# Side-chain substitutions in a minibinder against an Anoxybacillus aldolase

The target is the bifunctional 4-hydroxy-2-oxoglutarate aldolase/2-dehydro-3-deoxy-phosphogluconate aldolase from Anoxybacillus.

Target sequence: MDLFEFIRSITIVPVIRGATVDNIIPIGLALQQGGIPIMEITMETREALYALEKAVLELEGMVVGAGTVIDSETAQRVIEAEAQFVVSPSFSVDVIQIAKKRKIFSVAGGLTPTEIVAAFQCGADMIKVFPASTFGPKYIQQIKEPLPHIPLMG

Starting binder: MSKKFSFTSSEDLEEFLSELGLSPKTKAPLHIPPGVEIEFDEPDKDGNLVTLIFSRDAETGKWTVEILS

Here is the predicted structure of the unmutated complex.
């Protein structure tokens, strides 16, 4: 299974806030031992970028991505640190296009069909429906009916 | 809607989640250092998707889970 197919198949992607070079490896190992071979590290600090780079280098068999990627500069930095996927909390053309150009799996935030279709047409590989829990699983199902070809997580 | 619960031991946290049918697949939340949050999306015992946010208080060291549904 290639990396993109693997990421599309995942139903649970733990989100790590407050990652540091000192704490990320123990966290990643605990996830792997629990059978969860993927994590998203949010880019809230410069330390998170160094933690991401270390996790990619040291955690064999772990798929490591960057979250809270809101602009092209951050997208370039996390891709240079070898992030295997990027997640933006909203629709960002620049982030999607950089990820597509560099062949990195991209997840774009979207709530409405218009946002979801726009992000997919822009090149996003998956759309994270946000806030999904507020509207429940029925909302996601109703969105999927007319848009079965667009991968959604929520 | 969110509800926040705090515990002095990871064992009490684990028992609490188990009684609610919300235990995540991994023990990673039990080993988080202070200042780190780990967020999971898990189905509850009724199948509704809930978000669990695990953290450890930087000052007290207490374990916290916030449940968003």
């Amino acid at each position: 299974m290639d990396l993109f197919e693997f990421i599309r198949s995942i139903t649970i992607v733990p989100v790590i806030r407050g990652a540091t070079v000192d704490n990320i490896i123990p966290i990643g190992l605990a996830l792997q031992q629990g059978g969860i071979p993927i994590m998203e590290i949010t880019m809230e600090t410069r330390e998170a970028l160094y933690a991401l780079e270390k996790a990619v280098l040291e955690l064999e068999g772990m798929v490591v991505g960057a979250g809270t990627v809101i602009d092209s500069e951050t997208a370039q930095r996390v891709i240079e640190a070898e992030a295997q996927f990027v997640v933006s909390p909203s629709f960002s053309v620049d982030v999607i296009q950089i990820a597509k150009k560099r062949k990195i799996f991209s997840v774009a935030g979207g709530l409405t069909p218009t946002e979801i279709v726009a992000a997919f047409q822009c090149g996003a590989d998956m759309i994270k429906v946000f806030p999904a829990s507020t509207f429940g699983p029925k909302y996601i199902q109703q969105i999927k009916e007319p848009l079965p070809h667009i991968p959604l997580m929520g | 809607m969110s509800k926040k619960f705090s515990f002095t031991s990871s064992e009490d946290l684990e028992e609490f989640l188990s009684e609610l049918g919300l235990s995540p697949k991994t023990k990673a939340p039990l080993h988080i250092p202070p200042g780190v949050e780990i967020e999971f999306d898990e189905p509850d015992k009724d199948g509704n998707l809930v978000t669990l946010i695990f953290s450890r208080d930087a000052e007290t060291g207490k374990w916290t889970v916030e449940i968003l549904s």

All structures and outcomes here are computed predictions, untested by experiment.

## Helix 2 and strand 2

Step 1 is K25M/A28L/E39I/S69F. The variant's predicted grip is about the same, so the starting design stays. On binder strand 2, I39 keeps the backbone hydrogen bond to target V15 and adds packing there, but gives up E39's salt bridge to target R17. In helix 2, M25 finds no steady partner, and L28 keeps target L31 but loses A30. Binder F69 only grazes the target. Gains and losses may cancel.

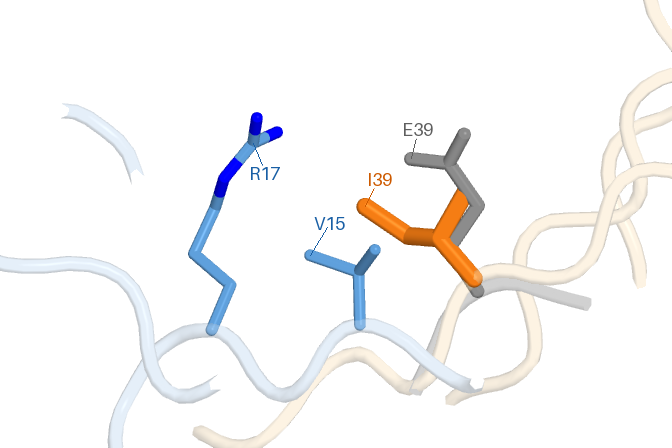
E39I beside target V15 and R17, with the old side chain gray, the new one orange and target residues blue. These views use one predicted model apiece and draw its polar contacts as dashes; only those that persist from model to model count as bonds in the text.

Step 2, I38H/F40L, leaves a far weaker predicted binder. I38 originally rests on target I16, and F40 on target P14 and L31; the variant cannot be placed reliably. A polar histidine may suit this greasy surface poorly, though either substitution could be responsible.

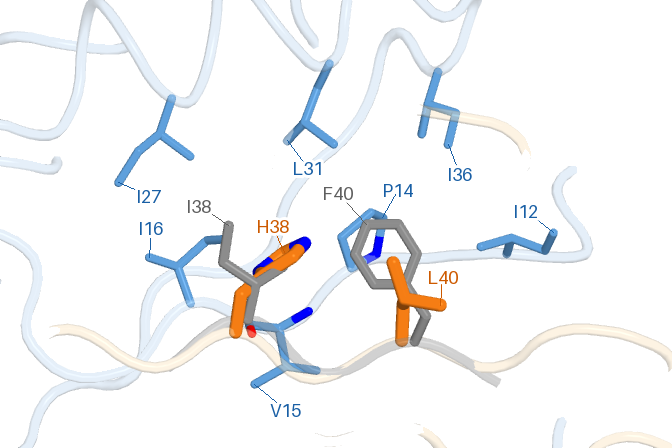
I38H/F40L laid onto the earlier pose, near target P14, I16 and L31.

Step 3, S9R/S23D/K25R/F40I, is a keeper: predicted to bind far better, it becomes the best design so far. Where K25 only brushed the surface, R25 hydrogen-bonds to target T11 and lies against I12, G35 and I36. Arginine plausibly fits because it offers both a long stem for packing and a broad hydrogen-bonding tip. Binder D23 gains contact with target I12, binder I40 trades target L31 for I12 while keeping P14, and binder R9 makes no lasting contact. No single substitution can take the credit.

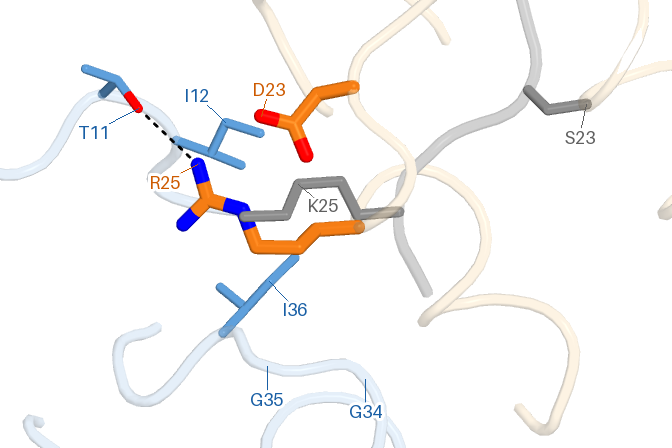
K25R and S23D near target T11, I12, G35 and I36.

Step 4 is R25Q/A28Y/E37F/N48Q. The modelled grip is far looser, with no dependable bound arrangement. The arginine that bonded to target T11 is gone, and tyrosine may be too bulky where A28 sat against target L31, G34 and I36. The other two substitutions could also contribute.

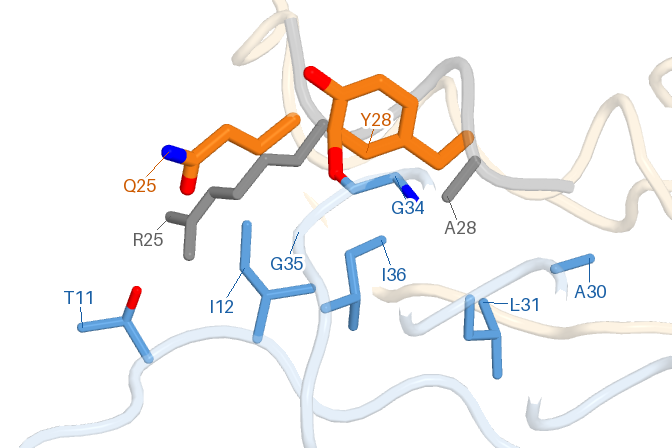
A28Y and R25Q with target T11, L31, G34 and I36.

Step 5, E37L/I40V, makes for a weaker binder in the prediction. L37 retains the backbone bond to target R17 and packs against it, but removes a negative charge beside that arginine. V40, one carbon smaller than isoleucine, holds target P14 and loses I12. Either loss could matter.

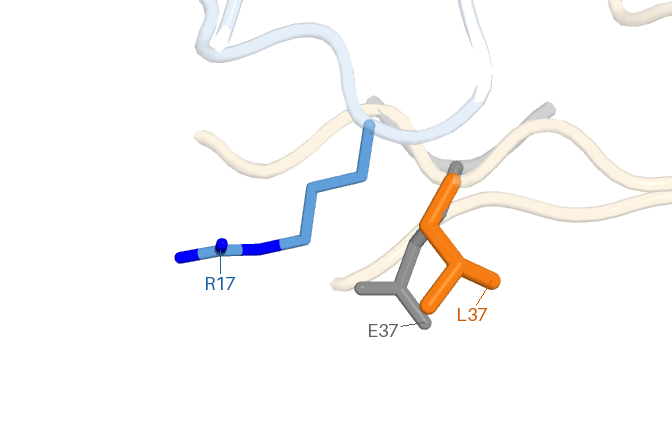
E37L beside target R17.

Step 6, A28V, is one to drop, with worse predicted binding. V28 meets target A30 and L31 in place of L31, G34 and I36. Binder R25 also loses its bond to target T11, and binder D23 leaves target I12. Valine's branching close to the backbone may nudge the helix out of position; leucine was tolerated here in step 1, though among different neighbours.

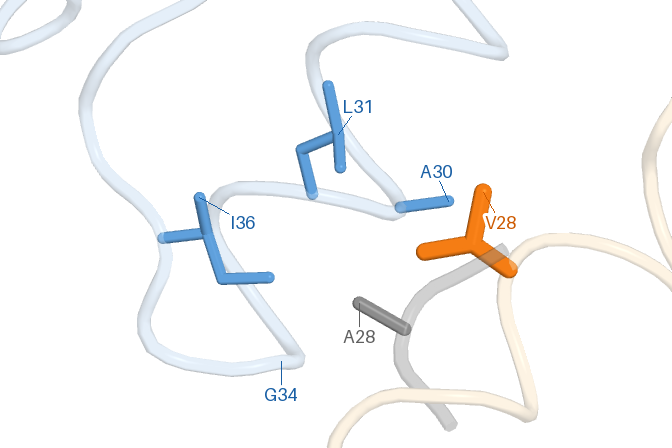
A28V among target A30, L31, G34 and I36.

## Strand 2 and the nearby loops

Step 7 is V36W/E39Y. The computed grip is far looser, and no reliable placement emerges. Binder V36 had nestled against target G18 and I27, where tryptophan may not fit. Crowding there could disturb the backbone pairing of binder position 39 with target V15, but the tyrosine's own effect is unknown.

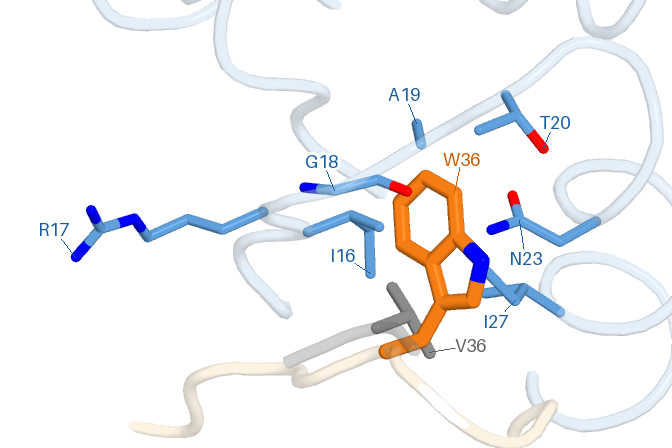
V36W laid onto the earlier pose, near target G18 and I27.

Step 8, I40W, leaves the binder weaker by prediction. Tryptophan still touches target I12 and P14, yet binder A28 loses target I36 and binder V36 loses target G18. The large ring seems to gain no new partner while unsettling packing elsewhere.

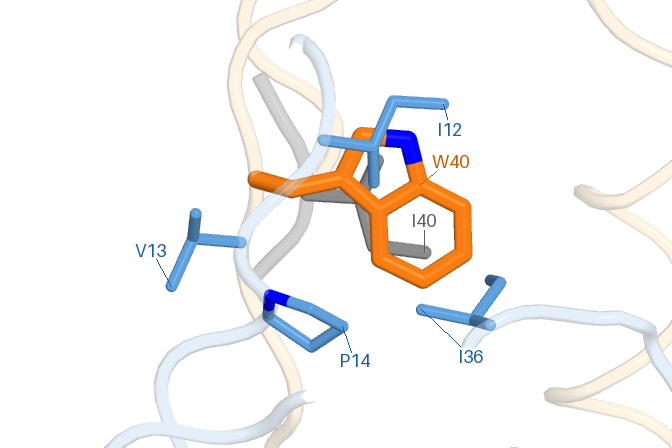
I40W beside target I12, P14 and I36.

Step 9, D23N/V36I, gets dropped, as it is expected to bind far worse. Binder I36 adds contact with target I16, but binder N23 lets go of target I12, and binder R25 comes off target G35 and I36. Extra packing in one loop apparently fails to offset losses around helix 2, whichever substitution causes them.

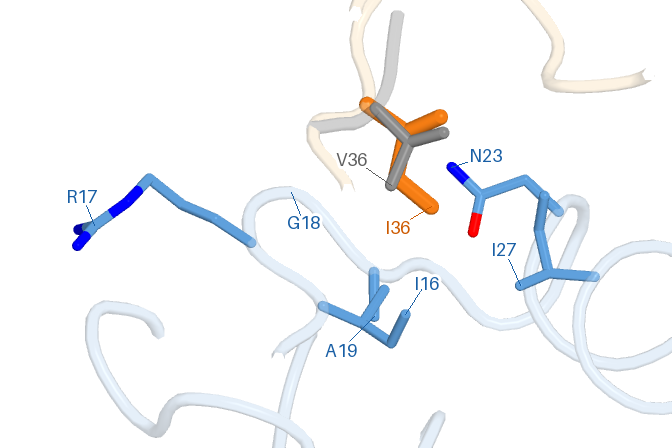
V36I near target I16, G18 and I27.

## Along helix 2 and the paired strand

Step 10 is P29A. The predicted grip is tighter, making this the best design so far. Neither residue has a steady target contact, and binder A28 actually loses target G34 and I36, so contacts do not explain the gain. One possibility is that alanine, which has the backbone NH that proline lacks, suits helix 2 better.

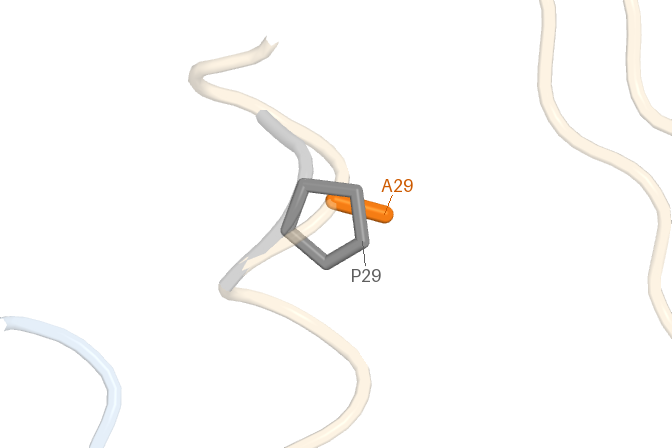
P29A, with no target residue close enough to draw.

Step 11, T26L, yields a weaker predicted binder. Both side chains merely skim target I12, so leucine adds hydrophobic surface with little to bury it against. Binder R25 gains a bond to the target G35 backbone and binder I40 gains packing against target I12, which leaves the decline unexplained by contacts.

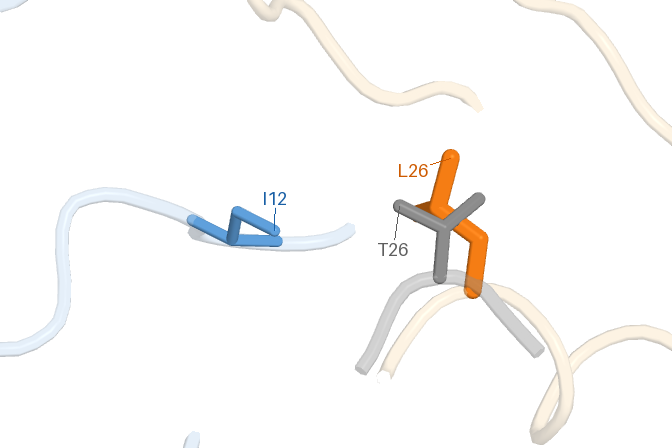
T26L beside target I12.

Step 12, E37A, is a drop, with worse modelled binding. E37 both pairs with the backbone of target R17 and packs against that residue, whereas A37 only grazes target V15, I16 and R17. Although alanine has the same backbone groups, the long, acidic side chain may be what holds them in place beside the arginine.

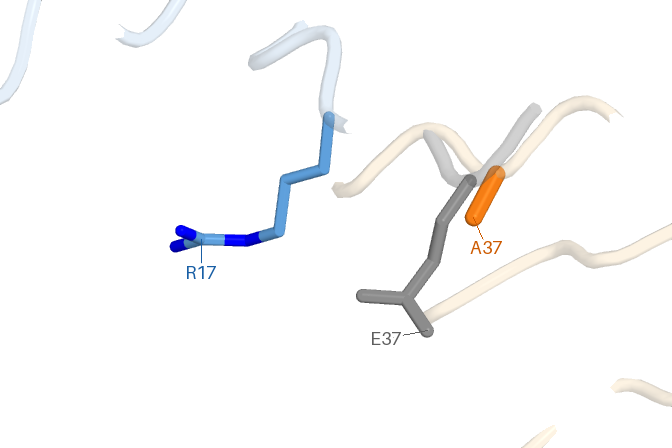
E37A beside target R17.

## Strands 3 and 4

Step 13 is L49M. The computed grip is neither tighter nor looser, so leucine stays. L49 lies against target A132 and G154, while M49 keeps only the latter. The site appears to accept either hydrophobic side chain.

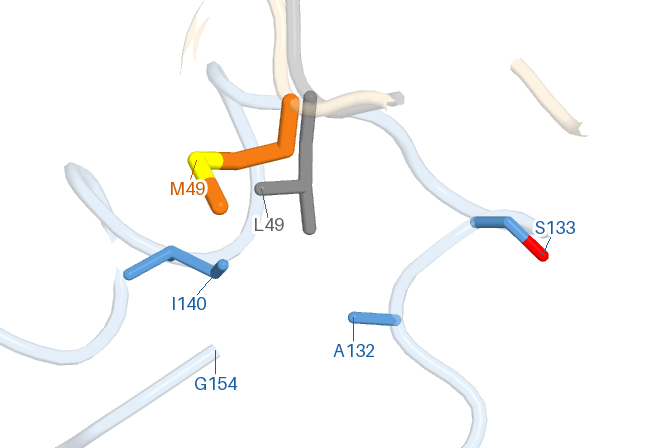
L49M near target A132 and G154.

Step 14, I32V/L68I, leaves a stronger predicted binder and becomes the best design so far. Position 32 has no steady target contact before or after, and I68 just reaches target S133. The clearer gains are elsewhere: binder R25 bonds to the target G35 backbone, binder H31 meets target A30, and binder I40 meets target I12. Subtle repacking of the binder may help, but two of those gains also appeared in step 11, so they are an incomplete explanation.

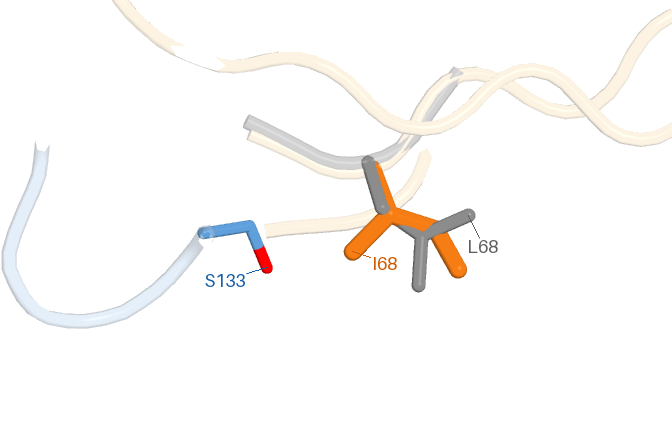
L68I beside target S133.

Step 15, N48Y, brings no predicted gain or loss and is not carried forward. N48 hardly reaches target P137, whereas Y48 rests on target G136 and P137, and binder R25 adds a bond to the target I10 backbone. Aromatic rings often sit well on proline, but here the extra contact brings no evident benefit.

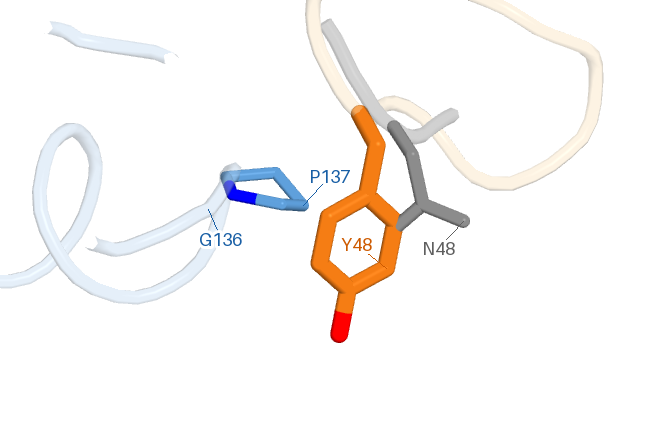
N48Y with target G136 and P137.

## Helix 2 and the loop after it

Step 16 is R25F/P33V. The modelled grip is essentially unchanged, so neither substitution is kept. F25 gives up the hydrogen bonds to target T11 and G35 and packs against target I12, P14 and I36. V33 loses proline's contact with target I27, while binder K27 picks up target A30 and Q33. New packing may compensate for the lost polar bonds.

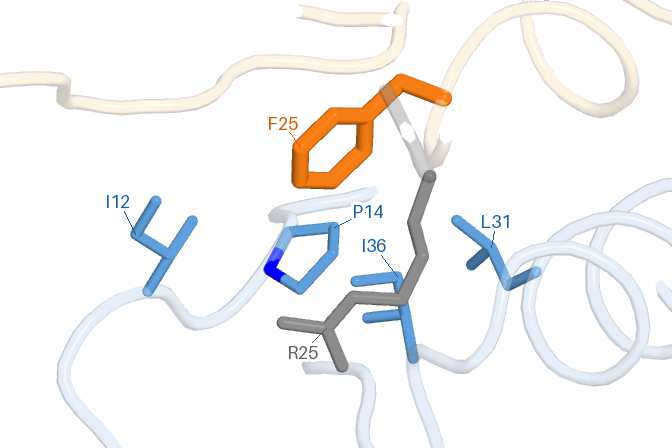
R25F near target I12, P14 and I36, with the old binder laid onto the new pose.

## The whole interface

The overall best design comes from step 14 and carries S9R/S23D/K25R/P29A/I32V/F40I/L68I. It is predicted to bind far better than the start, with a confidently modelled interface.

Final binder: MSKKFSFTRSEDLEEFLSELGLDPRTKAALHVPPGVEIEIDEPDKDGNLVTLIFSRDAETGKWTVEIIS

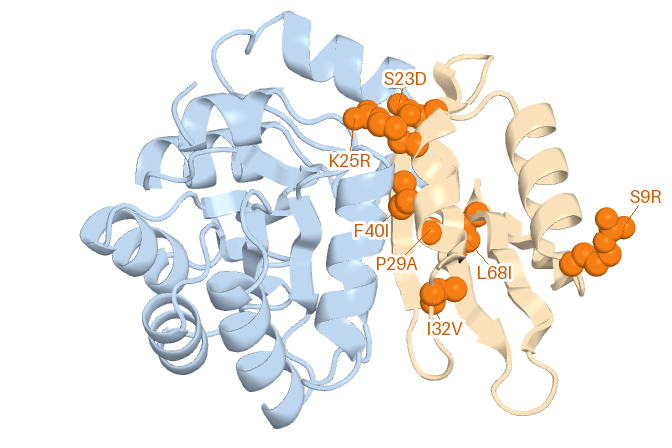
The final complex, with the target pale blue, the binder pale orange and side chains that differ from the start as orange spheres.

The predictions favor a binder strand that pairs backbone to backbone with target V15 and R17. Glutamates at binder 37 and 39 complement target R17, with the firmer evidence for E37. Isoleucines at binder 38 and 40 cover the hydrophobic target residues I16, I12 and P14.

Around helix 2, they favor binder D23 against target I12, a small A28 against target L31, and alanine over proline at 29. Binder R25 both packs and hydrogen-bonds to the target loops, although phenylalanine does about as well alongside P33V. Binder P33 and V36 cover target I27, and position 49 takes leucine or methionine.

The single substitutions to avoid are A28V, I40W, T26L and E37A. Larger residues at 36 and histidine at 38 are suspect too, though they appear only in combinations. Added contact alone is a poor guide: the predictions generally favor side chains that fit while leaving the strand pairing and neighbouring contacts intact.